Nanobody edits against a bacterial GDSL-type esterase/lipase

The target, a GDSL-type esterase/lipase family protein or one domain of it: MIVLQGINDMIHDPRTKDPALFAAGYREFVARLHAKGIKVIGATITPIKGWSGYDEQLETTRQGINEFVRTSGVFDAVVDFDKAIQDPADPLKIKPEFDAGDHLHPSDAGNAALAAAVDLGTL

The starting nanobody: EVQLVESGGGLVQAGGSLRLSCVASGITLGNYFHAWYRQPPGNERDWVATISENRIGYADSVKGRFTVSRDNAKNTLYLQMNSLEPEDTATYYCWDVRYDIWGQGTLVTVSS

In silico complex, binder last:
């Protein structure tokens, strides 16, 4: 069983700006893992507002990827990392206690919250 | 079965406007994520615009000129295209993320 979160692809691969291309990429990768008998948990991408590389197009891409993860039915299970560590006062930001300080990487408490979300998602 | 059908394409002079429609059947558009794409002749399909519950996004090349909207009473997605340029010539498609389905497209030709 593998937890799949696409944050690094979103940040580094310009093709993920296109919702249909990231959807096709997820489907292909999951199909390869299923052919090997591996179950896949799809994880939403965590909040990034305030990160030095942030812009509005990247946020739009994140929302599209997260909608695909939540709704497509491609994955064996879904875990909502975005909701697990978002700031209730501004859901586009990581909650301060869960933020490593750069608005991108989770703190130790943030990583513990993500791990707890995986445990609940596998029940 | 689930279908998306685009319409409203045609021939228009540069600087003109068109409004495209994408009518869904077999599903409710609701507030789910949908997108407009376009495929210029002889080229790959390009992302144009997205609409979701909370956000609307546009490709840089159309920002300020195109507006996406949705009328749930008519189960229809719209693309308003203003200040059209010859580079906007393409077949335009709508896309539903949930079912990964496309319409058959509607051709827009912008003459100079």
């Amino acid at each position: 069983m593998i937890v799949l979160q696409g944050i690094n692809d979103m940040i580094h691969d310009p093709r993920t700006k296109d919702p249909a291309l990231f959807a096709a990429g997820y489907r292909e990768f999951v199909a390869r893992l299923h052919a090997k008998g591996i179950k896949v948990i799809g994880a939403t991408i965590t909040p990034i507002k305030g990160w030095s590389g942030y812009d509005e197009q990247l946020e739009t891409t994140r929302q599209g990827i997260n909608e695909f993860v939540r709704t497509s039915g491609v994955f064996d299970a879904v875990v909502d990392f975005d909701k697990a560590i978002q700031d209730p006062a501004d859901p586009l930001k990581i909650k301060p206690e869960f933020d490593a300080g750069d608005h991108l990487h989770p703190s130790d408490a943030g990583n513990a919250a993500l791990a707890a979300a995986v445990d609940l998602g596998t029940l | 079965e689930v279908q998306l059908v685009e319409s409203g394409g045609g021939l228009v002079q540069a600087g003109g406007s068109l409004r495209l429609s994408c009518v869904a059947s077999g599903i409710t558009l609701g507030n789910y994520f949908h997108a407009w794409y376009r495929q210029p002749p002889g080229n790959e399909r390009d992302w144009v615009a997205t609409i979701s519950e909370n956000r609307i996004g546009y490709a840089d090349s159309v920002k300020g000129r195109f507006t996406v909207s949705r009328d749930n009473a008519k189960n229809t997605l719209y693309l308003q295209m203003n200040s059209l340029e010859p580079e906007d010539t393409a077949t335009y498609y709508c896309w539903d993320v949930r079912y990964d389905i496309w319409g058959q497209g509607t051709l827009v030709t912008v003459s100079s």

Numbering runs sequentially along each chain rather than following an antibody scheme. The structures were all computed, and every effect on binding is a judgment from those models, not a measurement.

The site was mostly helical, covering the target's K17 to R27 and E56 to T71. At the start, the binder's F33 lay against target P19, Q63, G64 and E67, while its framework residues Y37, W47 and W102 and its CDR3 residue W95 gathered around target D18 to A23. Salt bridges joined binder R55 to target E56 and binder D100 to target R27. Each variant was made from the incumbent, the best design up to that point, and compared with it.

1. The variant carrying F33A in CDR1 and T50Y in CDR2 was a weaker predicted binder than the start. Binder F33 had covered target P19, Q63, G64 and E67, whereas T50 only grazed P19 and T60. The variant could not be placed reliably. Removing one ring or crowding in another could each have been responsible, and neither edit was kept.

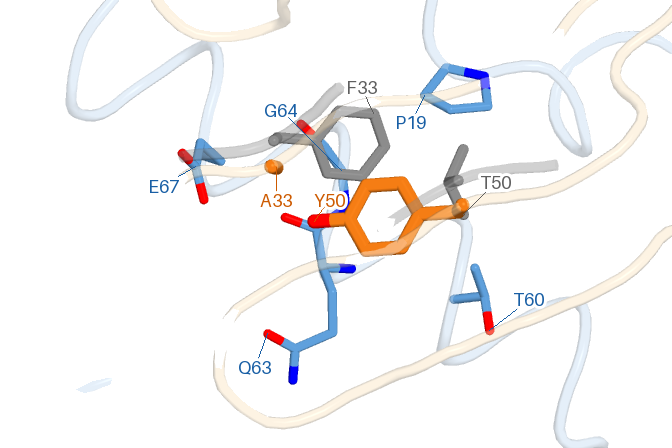
F33A and T50Y near target P19, T60, Q63, G64 and E67, with old side chains gray, new ones orange and target residues blue. The close-ups each come from a single predicted structure, whose polar contacts are dashed; the text follows the consensus of the predictions, so the two can differ.

2. When Y32N was applied in CDR1, predicted binding persisted about unchanged. The tyrosine had rested on target T71; the asparagine hydrogen-bonded to target E67 instead, and binder R98 picked up T71. These exchanges apparently balanced, and the starting design remained the incumbent.

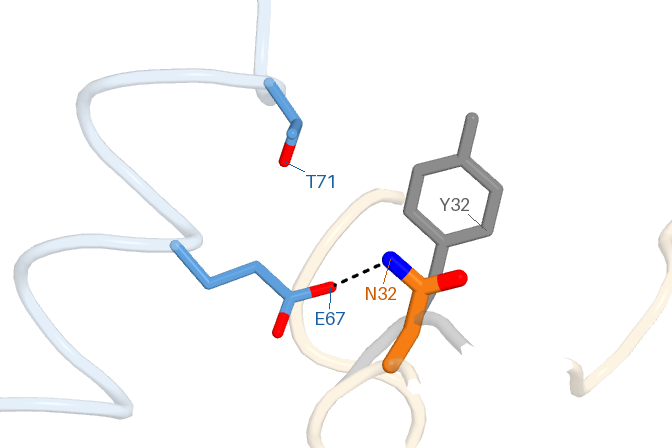
Y32N with target E67 and T71.

3. Incorporating W95E and R98Y in CDR3 sharply reduced predicted affinity. Binder W95 had spread over target P19, A20 and A23, while R98 merely brushed R27, T71 and S72. No trustworthy pose emerged. A carboxylate is a poor match for proline and alanine, which makes W95E the natural suspect, but it was not tested alone. Both edits were dropped.

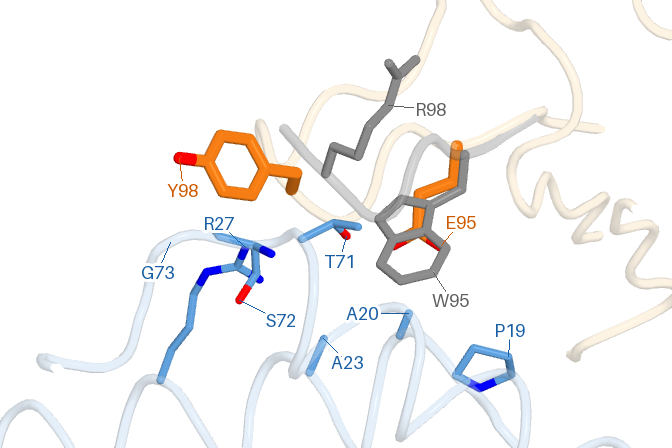
W95E and R98Y laid onto the earlier pose, with target residues including P19, A20, A23, R27 and T71.

4. S52N in CDR2 with D100T in CDR3 was a predicted improvement on the incumbent. Binder S52 had no steady partner, and N52 just reached target Q63. At binder position 100, the salt bridge to target R27 gave way to a hydrogen bond, and the threonine also touched target F68, which may suit its methyl group. The credit could not be divided, and both edits were carried forward.

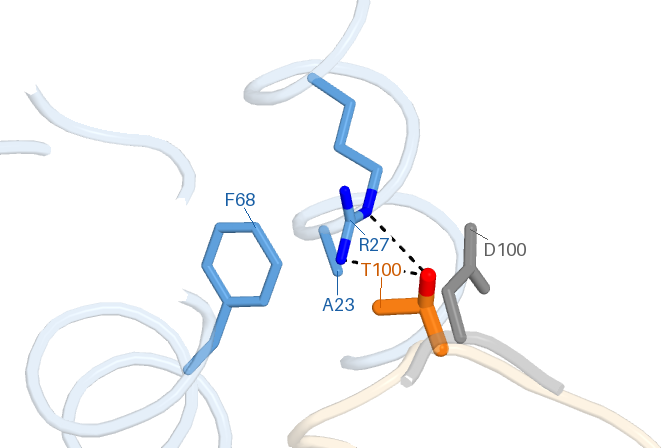
D100T with target A23, R27 and F68.

5. With R55F in CDR2, predicted binding improved. The arginine had formed a salt bridge with target E56 and leaned on E59 and Q63; the phenylalanine lay across all three and T60. Binder W47 and the Y58 backbone gained contact with target E56, and T50 hydrogen-bonded to target T60, while F33 and Y37 gave up contacts around target D18 to A20. A flat ring against the carbon portions of these polar side chains seemed to seat CDR2 better than the charge pair had. R55F joined the incumbent.

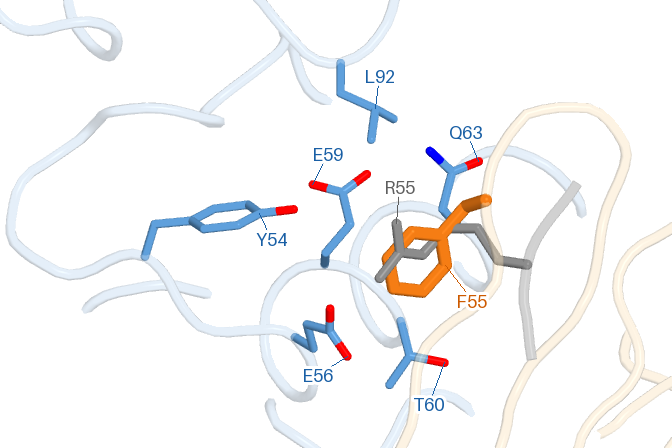
R55F with target Y54, E56, E59, T60, Q63 and L92.

6. F55N rendered the binder less potent in the prediction. The ring's broad contact shrank to a hydrogen bond with target Q63, and the pose shifted. Binder W47 left target E56 and T60, while F33 and Y37 regained their contacts around target D18 to A20. A small amide probably could not replace the lost surface, so F55 stayed.

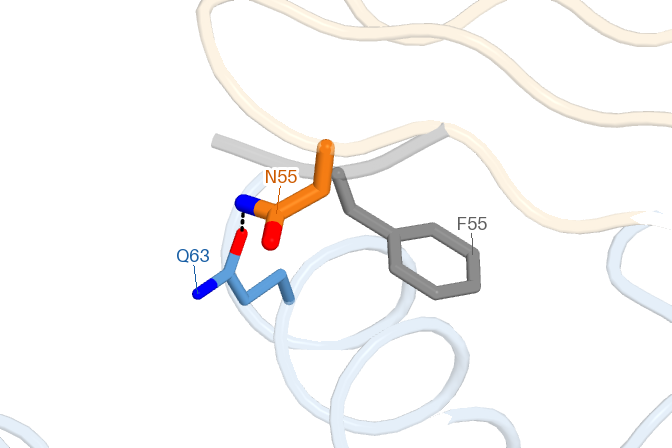
F55N with target Q63, the old binder laid onto the new pose.

7. The variant with F33Q and F55L was a far weaker predicted binder. The binder's two phenylalanines had together covered the target helix from E56 to E67, and without them the model settled on no dependable arrangement. Glutamine is polar and leucine lacks a flat face, but their separate costs were not resolved. The incumbent stood.

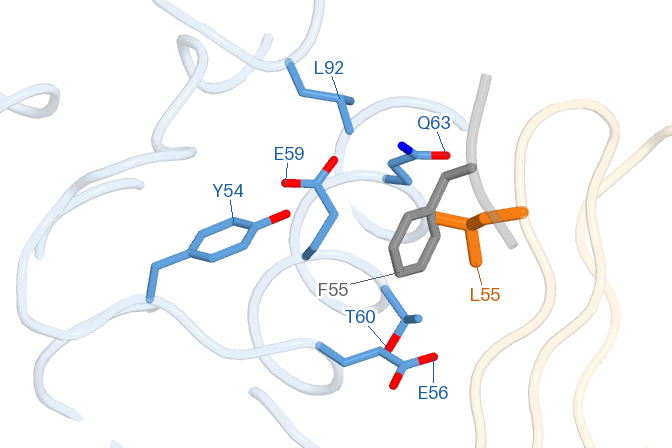
F55L with target Y54, E56, E59, T60, Q63 and L92.

8. When T50L was applied, the modelled interaction weakened greatly. Leucine still touched target T60 but could not make the threonine's hydrogen bond. Binder W47 and F55 lost target E56, and Y32 lost E67, while Y37 gained contacts at target D18 and A20. This spot appeared to need a small hydroxyl-bearing residue, and T50 was retained.

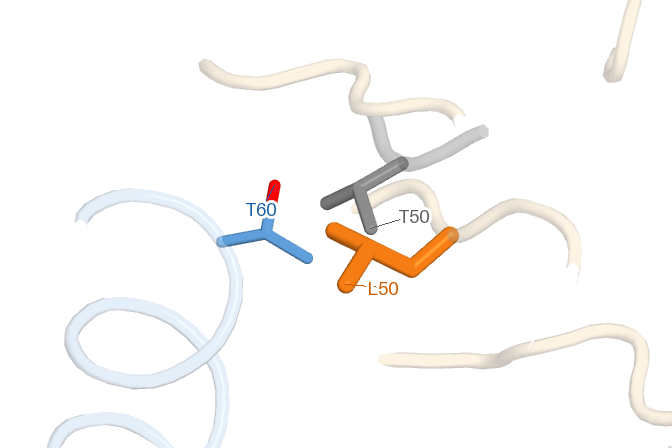
T50L with target T60.

9. Incorporating R98K did not appreciably alter predicted affinity. Binder R98 had lain against target E67 and T71; lysine kept only T71, and binder W95 lost target A20. Another long, positively charged side chain was apparently adequate, but the edit was not adopted.

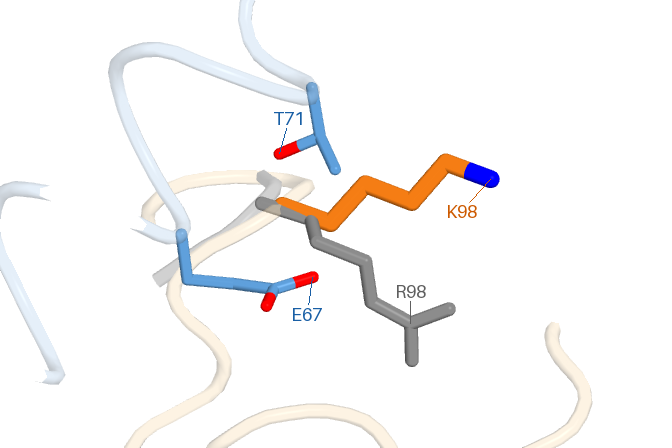
R98K with target E67 and T71.

10. N52D with Y58F, both in CDR2, was a predicted regression. Binder N52, by now hydrogen-bonded to target Q63, became a carboxylate close to the like charge of target E67. Position 58 kept its bond to target E56, which used the backbone and needed no hydroxyl. Repulsion at position 52 was the likelier cause, though the pair did not isolate it. Neither edit was kept.

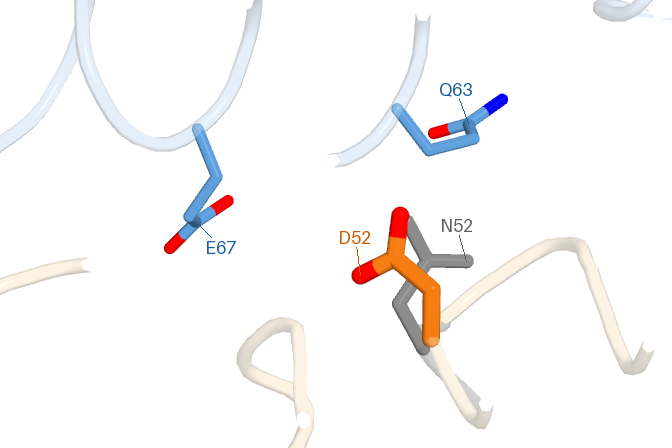
N52D with target Q63 and E67.

11. With Y99N in CDR3, predicted binding improved. Neither the tyrosine nor the asparagine made steady contact with the target, so the contacts did not explain the gain. An effect on the loop's conformation was possible but not shown. Y99N was carried forward.

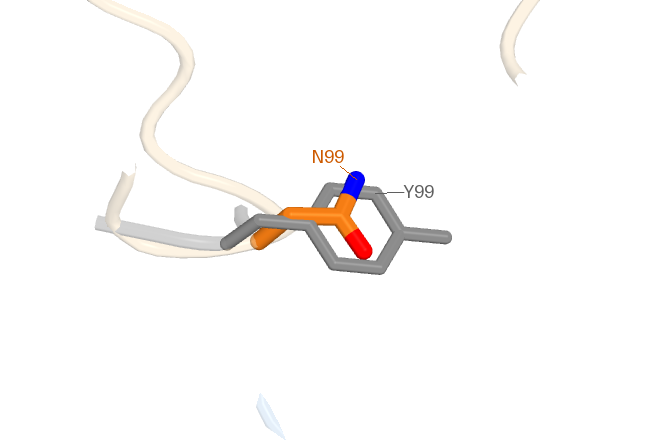
Y99N, with no target residue close enough to be drawn.

12. Y32R left the binder neither more nor less potent in the prediction. The tyrosine now sat against target E67, and arginine kept that contact while adding a salt bridge. Elsewhere, binder Y37 and W102 lost target P19, and V97 lost F22. As with Y32N, a new polar bond to E67 brought no net benefit, and Y32 stayed.

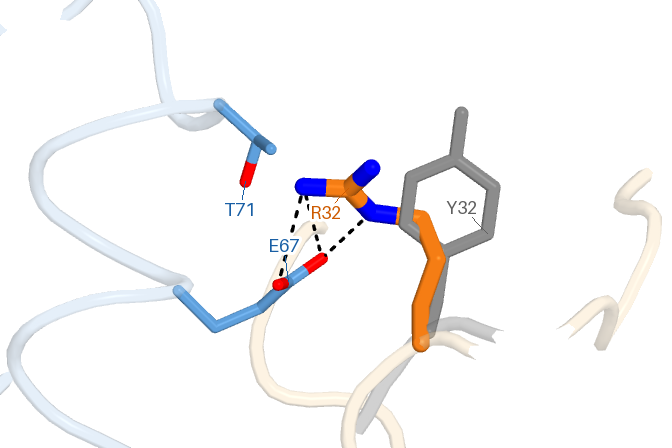
Y32R with target E67 and T71.

13. The F33L variant was a weaker predicted binder than the incumbent. Leucine reached the same target residues, Q63, G64 and E67, although binder V97 lost target F22. Glycine leaves an open patch on a helix, and a flat ring plausibly covered it more snugly than a branched chain could. F33 was kept.

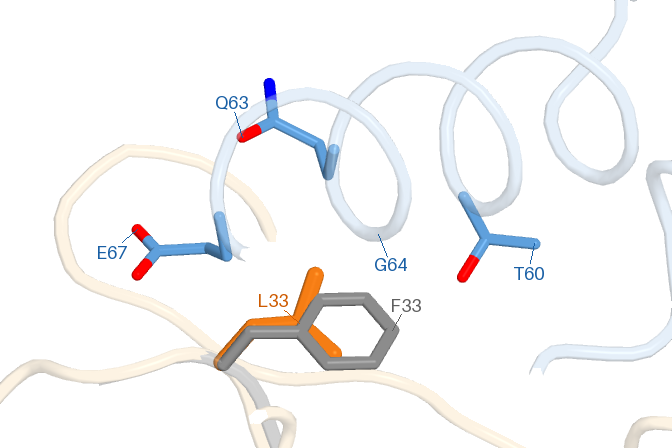
F33L with target T60, Q63, G64 and E67.

14. When Y32D and the CDR2 edit G57A were applied, predicted binding weakened greatly. Binder D32 brought a negative charge up to target E67, and A57 pressed on target E56, which the glycine had only skimmed. Binder W47 and the Y58 backbone lost their hydrogen bonds to target T60 and E56, respectively, and N54 left target P91. Repulsion, crowding or both could have been at work, and both edits were discarded.

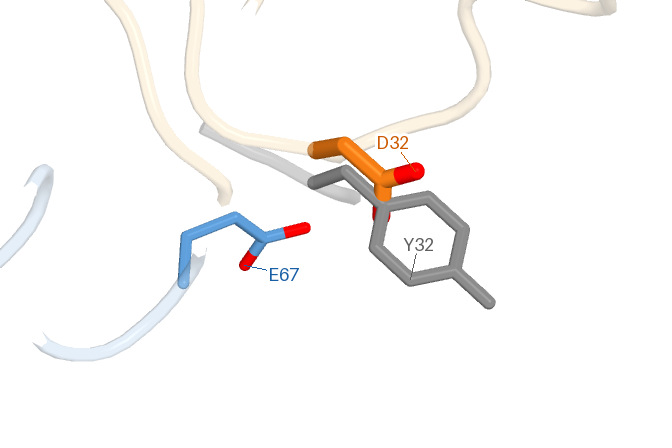
Y32D with target E67.

15. Incorporating G57S alone sharply reduced predicted affinity. The serine gained a hydrogen bond to target E56, but binder W47 lost both its contact with E56 and its bond to T60, and N54 again left target P91. The losses resembled those in the G57A pair, suggesting that even a small side chain disturbed the seating of CDR2. G57 remained.

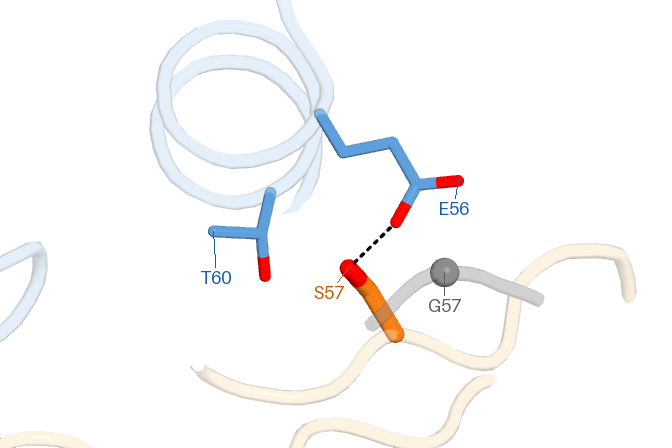
G57S with target E56 and T60.

16. F55Y with V97D in CDR3 was a predicted regression, and it took a different pose. Binder F55 had covered target E56, E59, T60, Q63 and L92; Y55 instead met P19, Q63, G64 and E67 and bonded to the T60 backbone. Binder position 97 left target F22, E67 and F68 for A23 and a salt bridge with R27. A charge would suit that largely aromatic patch poorly, but either edit could have driven the move. The incumbent was unchanged.

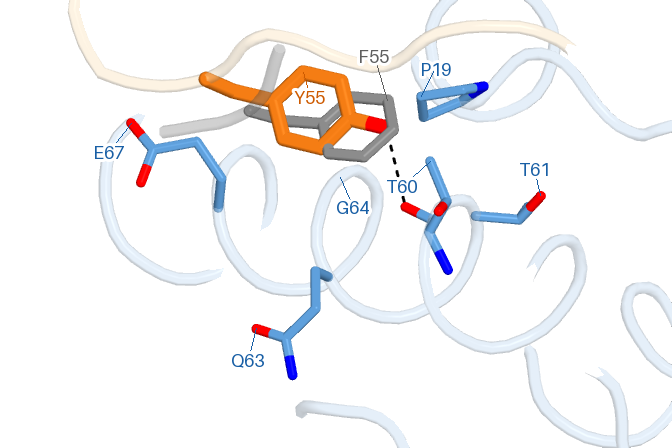
F55Y with target P19, T60, Q63, G64 and E67, the old binder laid onto the new pose.

17. With G57F, predicted binding deteriorated badly. The new ring reached target E56 and E59, but binder F55 lost E56, and once more the W47 bond to target T60 and the N54 contact with P91 disappeared. Small and large replacements had thus fared alike, pointing to a need for glycine's lack of bulk or its backbone freedom. The edit was rejected.

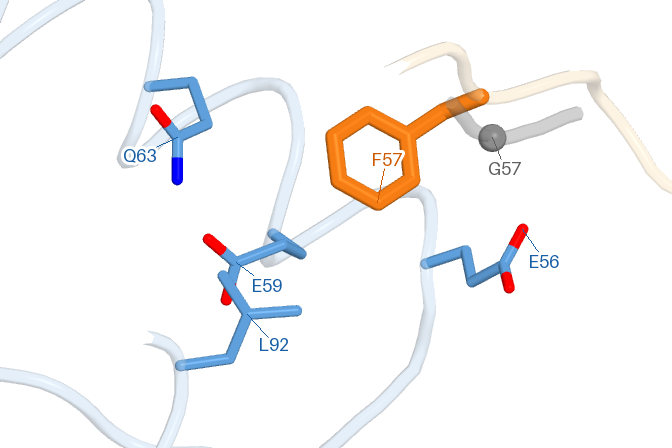
G57F with target E56, E59, Q63 and L92.

18. F55R, restoring the starting residue, rendered the binder far less potent in the prediction. The salt bridge to target E56 returned, but position 55 lost target T60 and L92, and binder W47 and T50 both lost their hydrogen bonds to T60. Renewed contacts from binder F33 and Y37 to target P19 and D18 did not compensate. The ring again appeared to support its neighbours' contacts as well as its own, and F55 was retained.

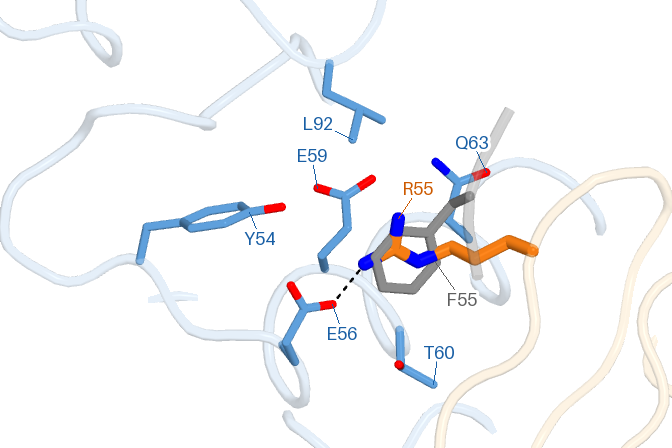
F55R with target Y54, E56, E59, T60, Q63 and L92.

The best design carried S52N, R55F, Y99N and D100T. It was predicted to bind far better than the start, with moderate confidence in the modelled interface.

Its sequence: EVQLVESGGGLVQAGGSLRLSCVASGITLGNYFHAWYRQPPGNERDWVATINENFIGYADSVKGRFTVSRDNAKNTLYLQMNSLEPEDTATYYCWDVRNTIWGQGTLVTVSS

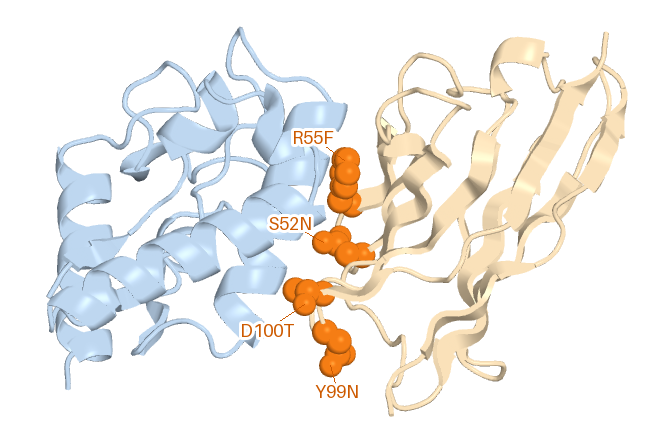
The whole final complex, with the target pale blue, the binder pale orange and the side chains that differ from the start as orange spheres.

For this target, the predictions favored covering the E56 to E67 helix with two phenylalanines: binder F55 over target E56, E59, T60, Q63 and nearby L92, and binder F33 over Q63, G64 and E67. Around them, they favored glycine at binder position 57, T50 and W47 hydrogen-bonded to target T60, and a neutral amide at 52 facing target Q63. Binder W95 and V97 supplied nonpolar cover for target P19, A20, F22 and F68, although the evidence for keeping them, like that for N52 and T100, came from paired edits. Binder position 32 tolerated asparagine or arginine, 98 tolerated lysine, and 99 did better as asparagine for reasons that remained unclear.

The predictions argued against any side chain at binder position 57, leucine at 33 or 50, and arginine or asparagine at 55. More tentatively, they disfavored acidic residues near target E67 or at binder positions 95 and 97. Although the helix was rich in glutamates, a salt bridge to it did not by itself improve predicted binding; close-fitting rings that preserved the surrounding hydrogen bonds fared better.